The starting design was an 80-residue minibinder that laid two helices against the regulatory protein RecX from Muribaculaceae.

Target sequence, possibly a single domain: MNKKTIKPENALSRLADLCARSEQCSYEVSEKLKKWGISTTDSSRILKTLKEGRYIDDFRYAAAYAADKLRFSGWGKRKIALMLRAKRIPAEHIQHVISNIDPDEYLQQAVTLLKSRCHGTSILKSREETIKIVRFGMQRGFEYDILVKAIKAIEKHAQDS

Starting binder: QSFFLDDIPKEIFEIEMKTFFKLAAKIVKKRRKNNGDDDDDDDDDDKDDEIQDLKDDAYLTLESLVDLEAYRRALFRRRR

Folding the sequences together gives this model.
């Protein structure tokens, strides 16, 4: 008996259970079906059933993914968008999710990220440290103008203390 | 001591340009090694992930270059 070959009805049941525990996107589910040896025809039918039953919703997935990565991984919009594209999320879903990120929360997450790298020291005491911290934020996907605002917010709070 | 935030974008741009070309060279080198090496080596999955990571880094570096140029143009317009 080949352990990689799963009957389509069993695959559907397993995926419904997985979706109940955590958000799944269409692409990741299709890759699991491929690894399980499910035919292309059966995979299309299973995906349609999961979508009709609302077990899979790529927009809902993208929104949850973006919120999680922003709040708990310190990713900016460009990195979130890049990774959602890698998951084959439609561009209109990505654009909607990114444009709906609360701008005050986004700035605060940039501030939190930059503070974590500066270890409580003033960013603006060293030009070289400022450049390193800005490059760090840009590599996490934050836009330069947001990083400038974050640095200014950190500097203002340091002066007020 | 204040920093000249207007001067930093040019310096960061130059650094990111060098980083981008270094990443591009690494991608080309790894693709040439994968194509020109003995295909009996069974570590292909790790090599594909490494190339994708480098491409992701290169893409974000390119986005940074675009952001820096856009910021400098916007700053120039506002000061006029």
């Amino acid at each position: 008996m080949n352990k990689k070959t799963i009957k389509p009805e069993n695959a559907l049941s397993r995926l419904a259970d997985l979706c109940a525990r955590s958000e799944q996107c269409s692409y990741e589910v299709s890759e699991k079906l491929k690894k399980w040896g499910i035919s292309t025809t059966d995979s299309s039918r299973i995906l349609k059933t999961l979508k009709e039953g609302r077990y899979i919703d790529d927009f809902r997935y993208a929104a949850a993914y973006a919120a999680d990565k922003l709040r708990f991984s310190g990713w900016g919009k460009r990195k979130i968008a890049l990774m959602l594209r890698a998951k084959r999320i439609p561009a209109e879903h990505i654009q909607h999710v990114i444009s709906n990120i609360d701008p005050d929360e986004y700035l605060q997450q940039a501030v939190t990220l930059l503070k974590s790298r500066c270890h409580g020291t003033s960013i603006l005491k060293s030009r070289e440290e400022t450049i390193k911290i800005v490059r760090f934020g840009m590599q996490r996907g934050f836009e330069y103008d947001i990083l400038v605002k974050a640095i200014k917010a950190i500097e203002k709070h340091a002066q007020d203390s | 001591q204040s920093f000249f935030l207007d001067d930093i974008p040019k310096e960061i741009f130059e650094i990111e340009m060098k980083t981008f070309f270094k990443l591009a060279a690494k991608i080309v080198k790894k693709r040439r090694k994968n194509n020109g090496d003995d295909d009996d080596d069974d570590d292909d999955d790790d090599k594909d992930d490494e190339i994708q990571d480098l491409k992701d880094d290169a893409y974000l570096t390119l986005e940074s270059l675009v952001d820096l140029e856009a910021y400098r143009r916007a700053l120039f317009r506002r000061r006029r």

All structures and binding effects described here are computational predictions, not measurements. The binder residues discussed are numbered 71 or lower, and the target residues 78 or higher.

On helix 1, binder Ile8 and Ile12 covered a nonpolar patch around target Ile131, while Glu11 and Glu16 formed salt bridges with target Arg127 and Arg135. On helix 2, Tyr59 and Leu60 rested on target Leu82, Glu63 and Asp67 paired with Arg78, and Leu68 met Met138 and Tyr144. Each mutant was made from, and compared with, the current lead, initially this design.

## Mutant 1

Glu16Val/Tyr59Trp replaced the acid paired with target Arg135 and a tyrosine that touched Leu82 and hydrogen-bonded to Arg85. The mutant was predicted to bind far worse. No reliable pose emerged. Losing both polar interactions may have mattered, but the mutations could not be judged separately.

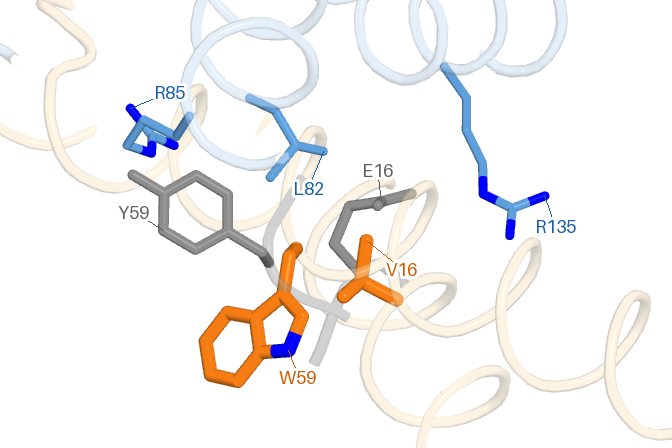
Tyr59Trp and Glu16Val near target Leu82, Arg85 and Arg135, with old side chains gray, new ones orange and target residues blue. The close-ups each come from a single predicted structure, whose polar contacts are dashed; the text follows the consensus of the predictions, so the two can differ.

## Mutant 2

Phe3Leu/Tyr71Phe altered one ring lying on target Leu124 and another on Tyr144 and Asp145. Affinity was expected to stay about the same. Leu3 made no lasting contact, but binder Phe4 took over at Leu124, perhaps compensating. Phe71 still met Tyr144, suggesting that the hydroxyl was dispensable.

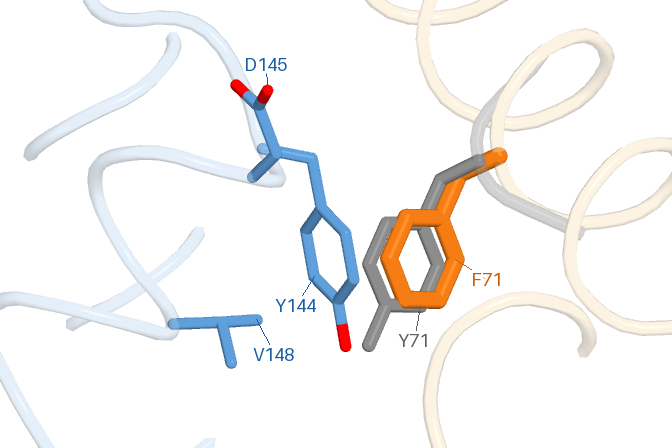
Tyr71Phe beside target Tyr144, Asp145 and Val148.

## Mutant 3

Ile12Trp/Ile15Glu changed two residues touching target Arg135, with Ile12 also covering Ile131 and Val134. The computed effect on binding was strongly unfavorable. The binder adopted a different pose, with neither new residue holding a contact. The indole may have been too large for the isoleucine's site.

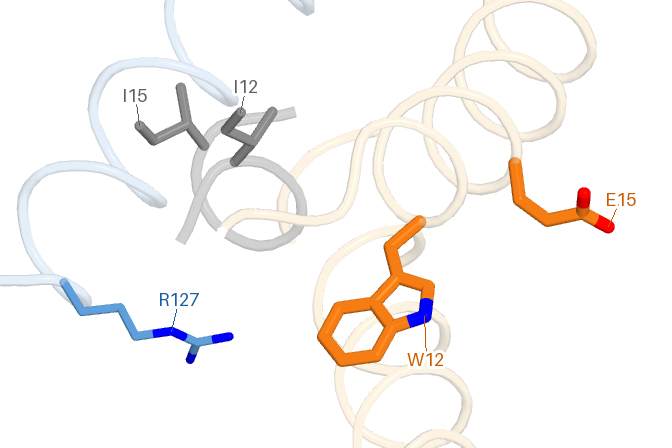
Ile12Trp and Ile15Glu with target Arg127, the old binder laid onto the new pose.

## Mutant 4

Thr19Ile/Asp56Phe/Glu63Arg/Asp67Glu altered a hydrogen-bond partner of target Arg135, a contact with Leu82 and Met83, and both acids at Arg78. This mutant was modelled as binding worse. Phe56 added target Ala86 and Glu67 kept the salt bridge, but Arg63 approached Arg78 and Arg85, and Glu67 approached Asp145. Repulsion between like charges probably contributed.

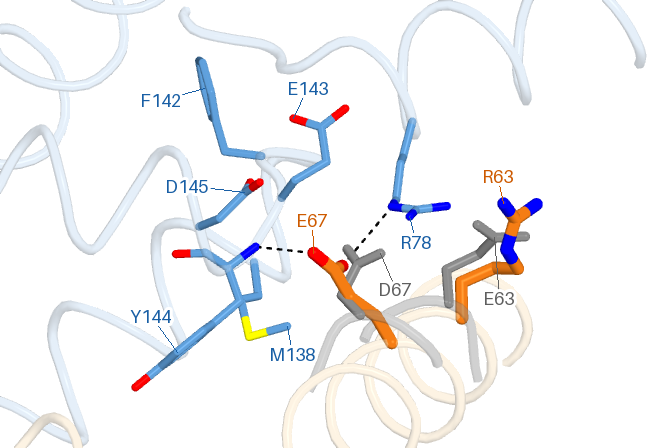
Asp67Glu and Glu63Arg near target Arg78, Glu143, Tyr144 and Asp145.

## Mutant 5

Ile12Asp/Glu16Lys/Asp56Ser/Leu68Trp changed residues touching, respectively, the target's Ile131 patch, Arg135, Leu82 and Met138. Predicted affinity fell sharply. The binder could not be placed with confidence. An acid on a nonpolar patch and a lysine facing arginine were both plausible liabilities.

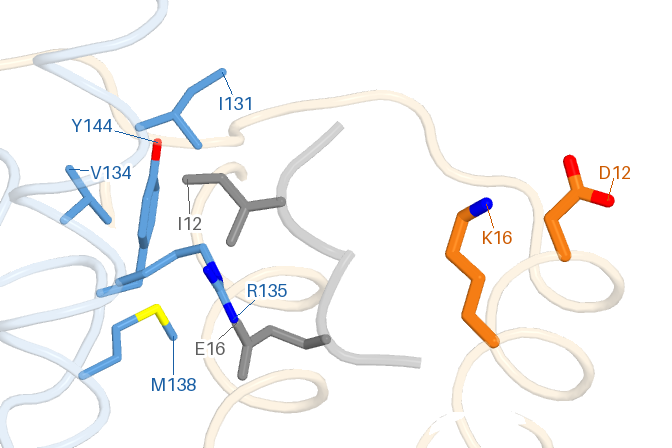
Ile12Asp and Glu16Lys laid onto the earlier pose, near target Ile131, Val134 and Arg135.

## Mutant 6

Leu5Ala/Ile8Tyr/Ile12Tyr/Asp56Thr replaced the leucine on target Lys152, both isoleucines on Ile131, and the aspartate on Leu82 and Met83. The predicted effect on binding was very unfavorable. There was no dependable pose to inspect, though two tyrosines might have crowded the nonpolar patch.

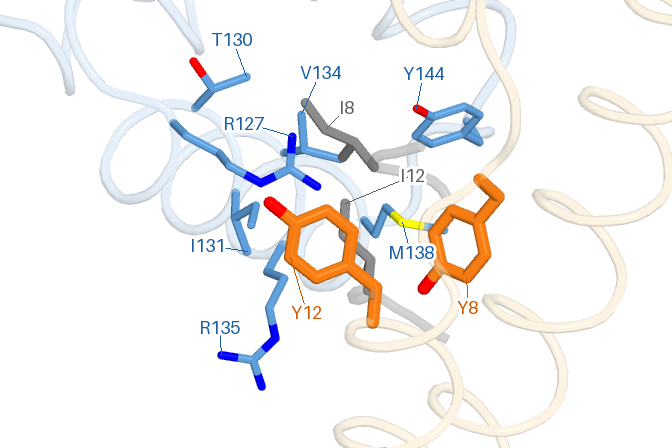
Ile12Tyr and Ile8Tyr laid onto the earlier pose, near target Arg127, Ile131 and Val134.

## Mutant 7

Phe3Leu/Tyr59Ala removed the ring on target Leu124 and the ring reaching Leu82 and Arg85. The mutant was expected to bind much worse. Its placement was uncertain. Because Phe3Leu had been tolerated in mutant 2, loss of Tyr59 was the likelier cause.

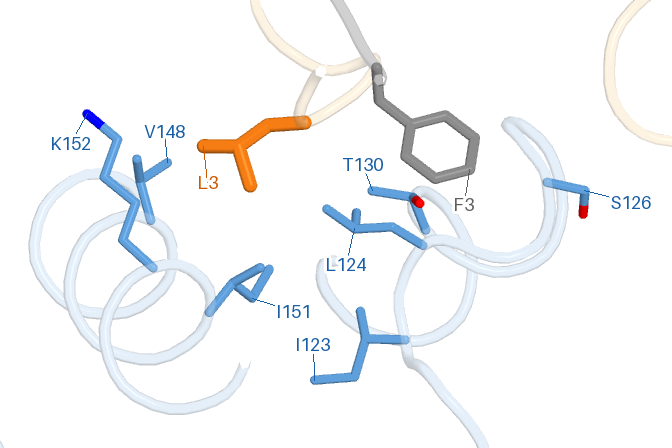
Phe3Leu among target Leu124, Thr130, Ile151 and Lys152.

## Mutant 8

Asp56Ile/Ser64Lys replaced an acid lying on target Leu82 and Met83 and a serine on Met138. Computed affinity increased, and both mutations were carried forward in the current lead. Ile56 touched Met83, while Lys64 kept Met138 and hydrogen-bonded to Gln139. Isoleucine probably suited the nonpolar surface, and lysine offered a long hydrocarbon stem with a polar tip, but neither was tested alone. Elsewhere, binder Leu5 gained target Leu124 and Ile8 gained Val134, while Thr19 and Tyr59 lost their hydrogen bonds.

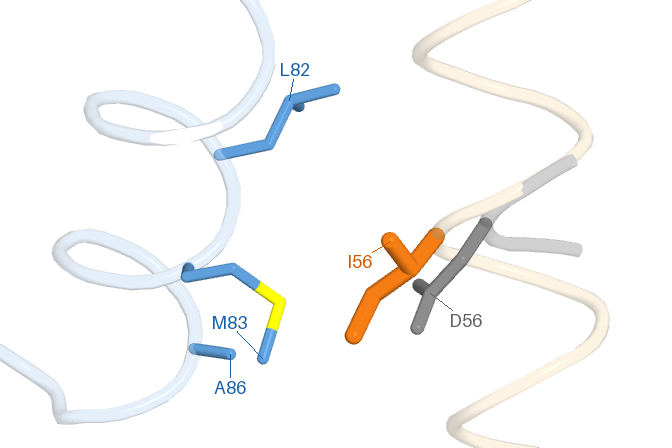
Asp56Ile beside target Leu82, Met83 and Ala86.

## Mutant 9

Phe4Glu/Ile56Thr/Leu60Glu/Asp67Asn changed nonpolar residues on target Arg127, Met83 and Gln139, plus an acid paired with Arg78. The modelled effect on binding was strongly unfavorable. Glu4 and Thr56 lost contact, Glu60 hydrogen-bonded to Gln139, and Asn67 bonded to the target backbone. These new bonds apparently could not repay the lost packing and salt bridge.

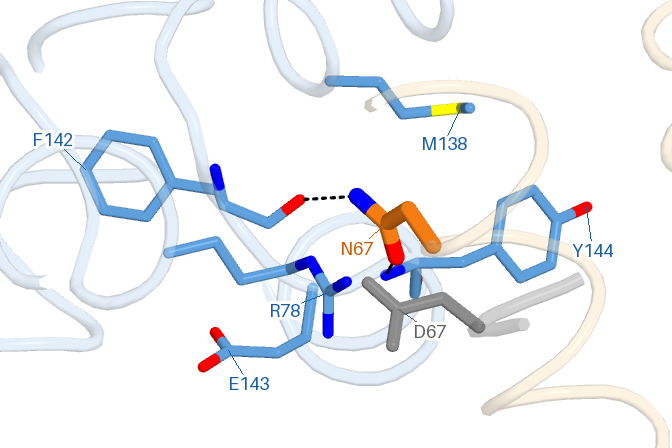
Asp67Asn near target Arg78, Phe142, Glu143 and Tyr144.

## Mutant 10

Leu5Trp/Leu60Phe enlarged one leucine among target Leu124, Val148, Ile151 and Lys152, and another on Gln139. The mutant was predicted to bind worse. Trp5 added Thr130, and Phe60 added Arg78, Lys79, Leu82 and Gly141. However, binder Ile8 lost Arg127 and Val134, and Ile12 lost Ile131, so the larger rings may have disturbed the seating of helix 1.

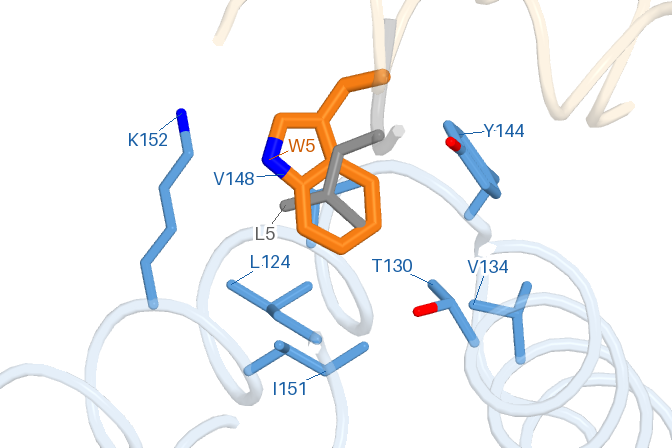
Leu5Trp among target Leu124, Thr130, Val148 and Ile151.

## Mutant 11

Gln1Glu/Ser2Leu/Ile8Val/Ile12Trp changed two residues grazing target Lys152 and Leu124, and both isoleucines over Ile131 and Val134. Affinity was expected to drop steeply. The pose shifted: Leu2 reached Lys152, Val8 retained only Ile131, and Trp12 found no stable partner. As in mutant 3, bulk at position 12 was a likely problem.

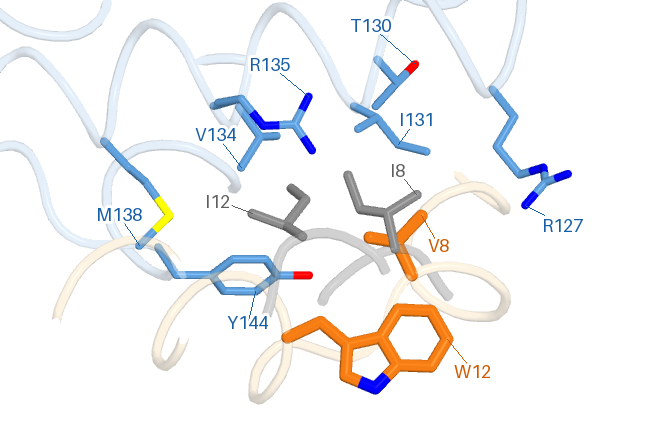
Ile8Val and Ile12Trp near target Ile131, Val134 and Arg135.

## Mutant 12

Ile12Arg/Asp67Val replaced the isoleucine on target Ile131, Val134 and Arg135, and an acid bridging to Arg78. The computed effect on binding was highly unfavorable. No trustworthy pose resulted. Arg12 might have repelled Arg135, and valine could not supply the salt bridge.

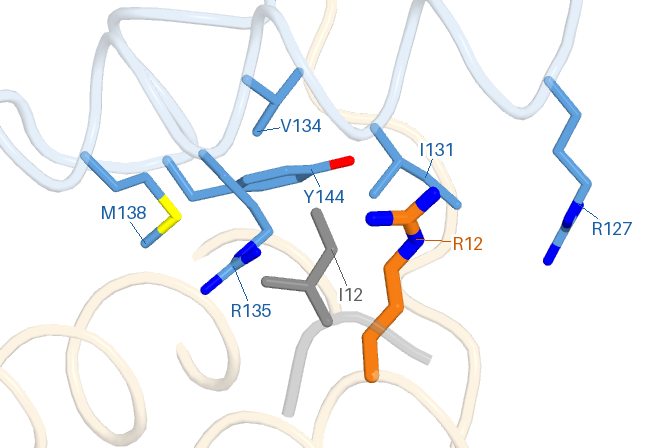
Ile12Arg laid onto the earlier pose, near target Ile131, Val134 and Arg135.

## Mutant 13

Asp7Ser/Pro9Asp/Lys47Leu/Glu63Arg altered a residue with a backbone hydrogen bond to target Arg127, a proline on Tyr144, a lysine without steady contacts, and an acid paired with Arg78. The mutant was modelled as binding far worse. The pose changed, and none of the new residues engaged the target. Arg63 was again a suspect, although the contacts did not identify a cause.

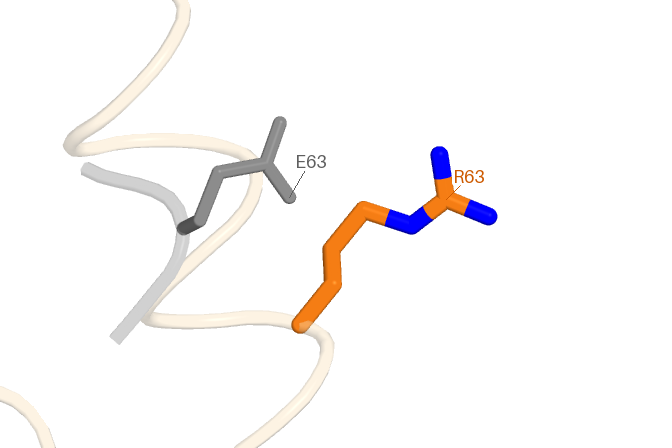
Glu63Arg with the old binder laid onto the new pose and no target residue near enough to draw.

## Mutant 14

Ile12Glu/Lys47Asp put acids in place of the isoleucine on target Ile131, Val134 and Arg135 and the unengaged lysine. Predicted affinity decreased. Asp47 remained unengaged, while Glu12 formed a salt bridge with Arg135 but left Ile131 and Val134. The charge pair seemed a poor exchange for nonpolar packing.

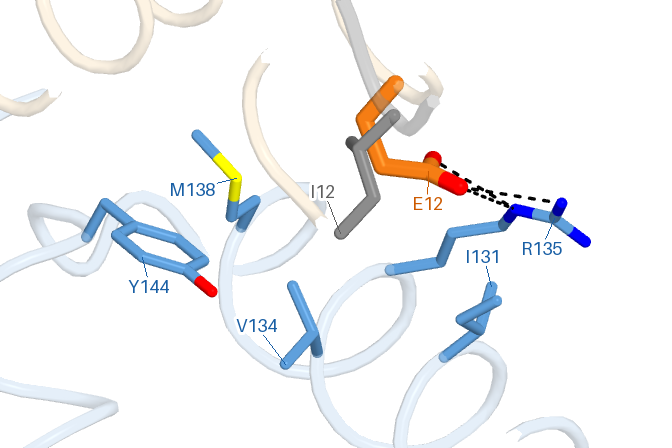
Ile12Glu beside target Ile131, Val134 and Arg135.

## Mutant 15

Phe4Gln/Asp7Glu/Glu11Leu/Asp57Tyr changed three residues around target Arg127, including its salt-bridge partner, and one brushing Gln139. The predicted effect on binding was unfavorable. Leu11 lay against Arg127 and Ile131, and Tyr57 against Gln139, but Gln4 lost contact and Glu7 only grazed Arg127. A looser hold on that arginine may have been responsible.

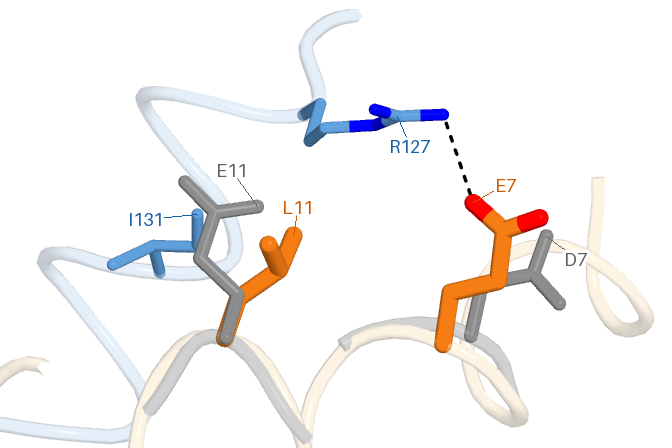
Glu11Leu and Asp7Glu near target Arg127 and Ile131.

## Mutant 16

Gln1Ser/Leu5Trp replaced a glutamine skimming target Lys152 and the leucine among Leu124, Val148, Ile151 and Lys152. The mutant was expected to bind about as well as the current lead, which was retained. Ser1 held no contact. Trp5 again added Thr130 while binder Ile8 lost Arg127 and Val134, perhaps an even trade.

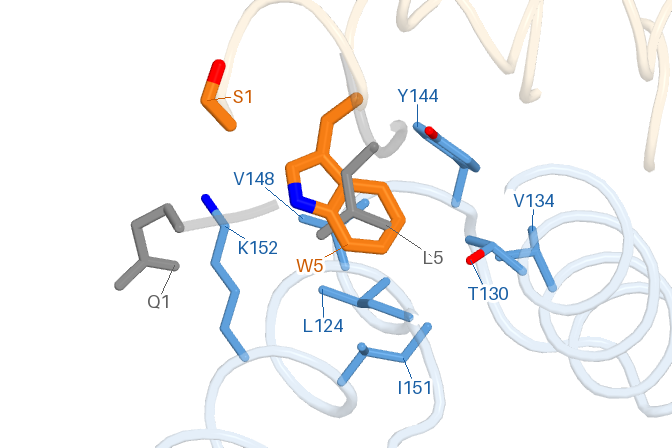
Leu5Trp and Gln1Ser with target Leu124, Thr130, Ile151 and Lys152.

## Mutant 17

Leu5Trp/Pro9Ala/Leu60Phe/Glu63Ile changed the leucines at target Leu124 and Gln139, the proline on Tyr144, and an acid paired with Arg78. Computed affinity rose, and this mutant became the current lead. Trp5 and Phe60 sat much as in mutant 10. Ala9 touched Tyr144 and made a backbone hydrogen bond to it, while Ile63 lay against Arg78, which kept its salt bridge with binder Asp67.

Only Pro9Ala/Glu63Ile separated this design from mutant 10, so one or both turned a predicted loss into a gain. Alanine restores the backbone NH that proline lacks, and isoleucine can cover an arginine's hydrocarbon stem. Either might have helped accommodate the larger rings.

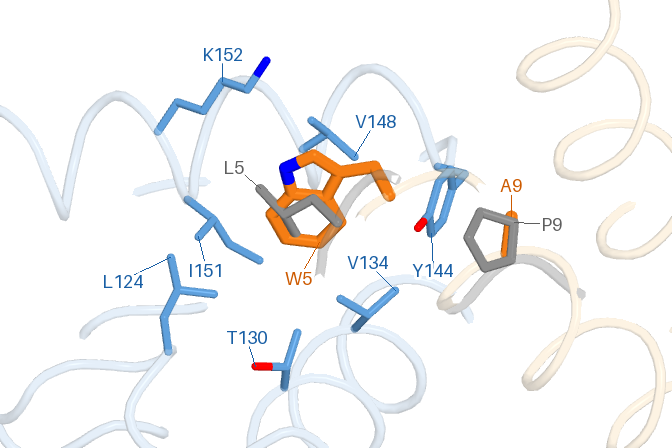
Leu5Trp and Pro9Ala near target Leu124, Thr130, Tyr144 and Val148.

## Mutant 18

Asp7Ser/Ile15Glu/Glu16Asn/Asp45Glu altered an acid now paired with target Arg127, the isoleucine and acid at Arg135, and a residue without steady contacts. The modelled effect on binding was roughly neutral, and the mutations were not kept. Ser7 hydrogen-bonded to Arg127, while Asn16 and Glu45 held no contact. Glu15 took over the Arg135 salt bridge, suggesting that either position 15 or 16 could supply the charge.

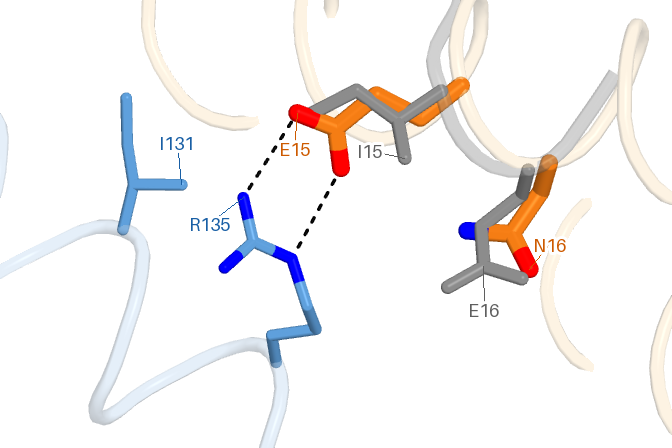
Ile15Glu and Glu16Asn near target Ile131 and Arg135.

## The resulting design

The best design was mutant 17, which carried Leu5Trp/Pro9Ala/Asp56Ile/Leu60Phe/Glu63Ile/Ser64Lys relative to the start. It was predicted to bind better than the starting design, through a confidently modelled interface.

Final binder: QSFFWDDIAKEIFEIEMKTFFKLAAKIVKKRRKNNGDDDDDDDDDDKDDEIQDLKIDAYFTLIKLVDLEAYRRALFRRRR

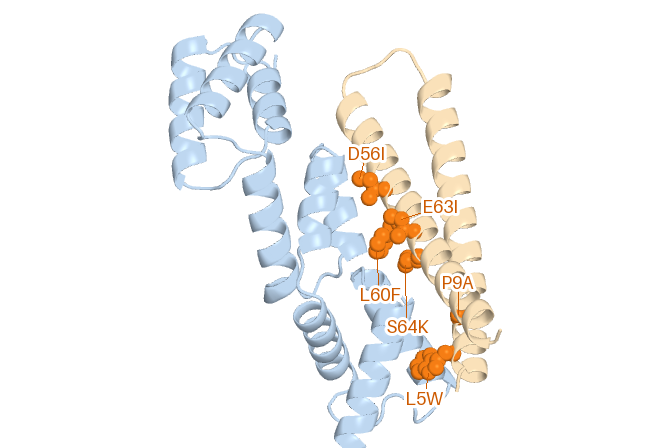
The final complex, with the target pale blue, the binder pale orange and side chains differing from the start as orange spheres.

## What the target wants from a binder

On helix 1, the predictions favored isoleucines at positions 8 and 12, over target Ile131 and Val134. Every mutant with an aromatic or charged residue at 12 fared worse, although each carried other mutations. The favored arrangement flanked this core with acids facing target Arg127 and Arg135, at position 11 and at 15 or 16, and placed a large nonpolar residue at 5 against Leu124, Val148 and Ile151.

On helix 2, the predictions favored keeping Tyr59 on target Leu82, Asp67 paired with Arg78, and Leu68 and an aromatic ring at 71 on Tyr144. Gains came in groups: nonpolar Ile56 with Lys64 reaching target Gln139, then Phe60 and Ile63 together with Trp5 and Ala9.

The predictions argued against bulk or charge at position 12, a positive residue at 63 beside target Arg78, and exchanging several nonpolar contacts for polar ones. Larger rings at 5 and 60 were not enough on their own, probably because their added contacts came at the expense of packing elsewhere.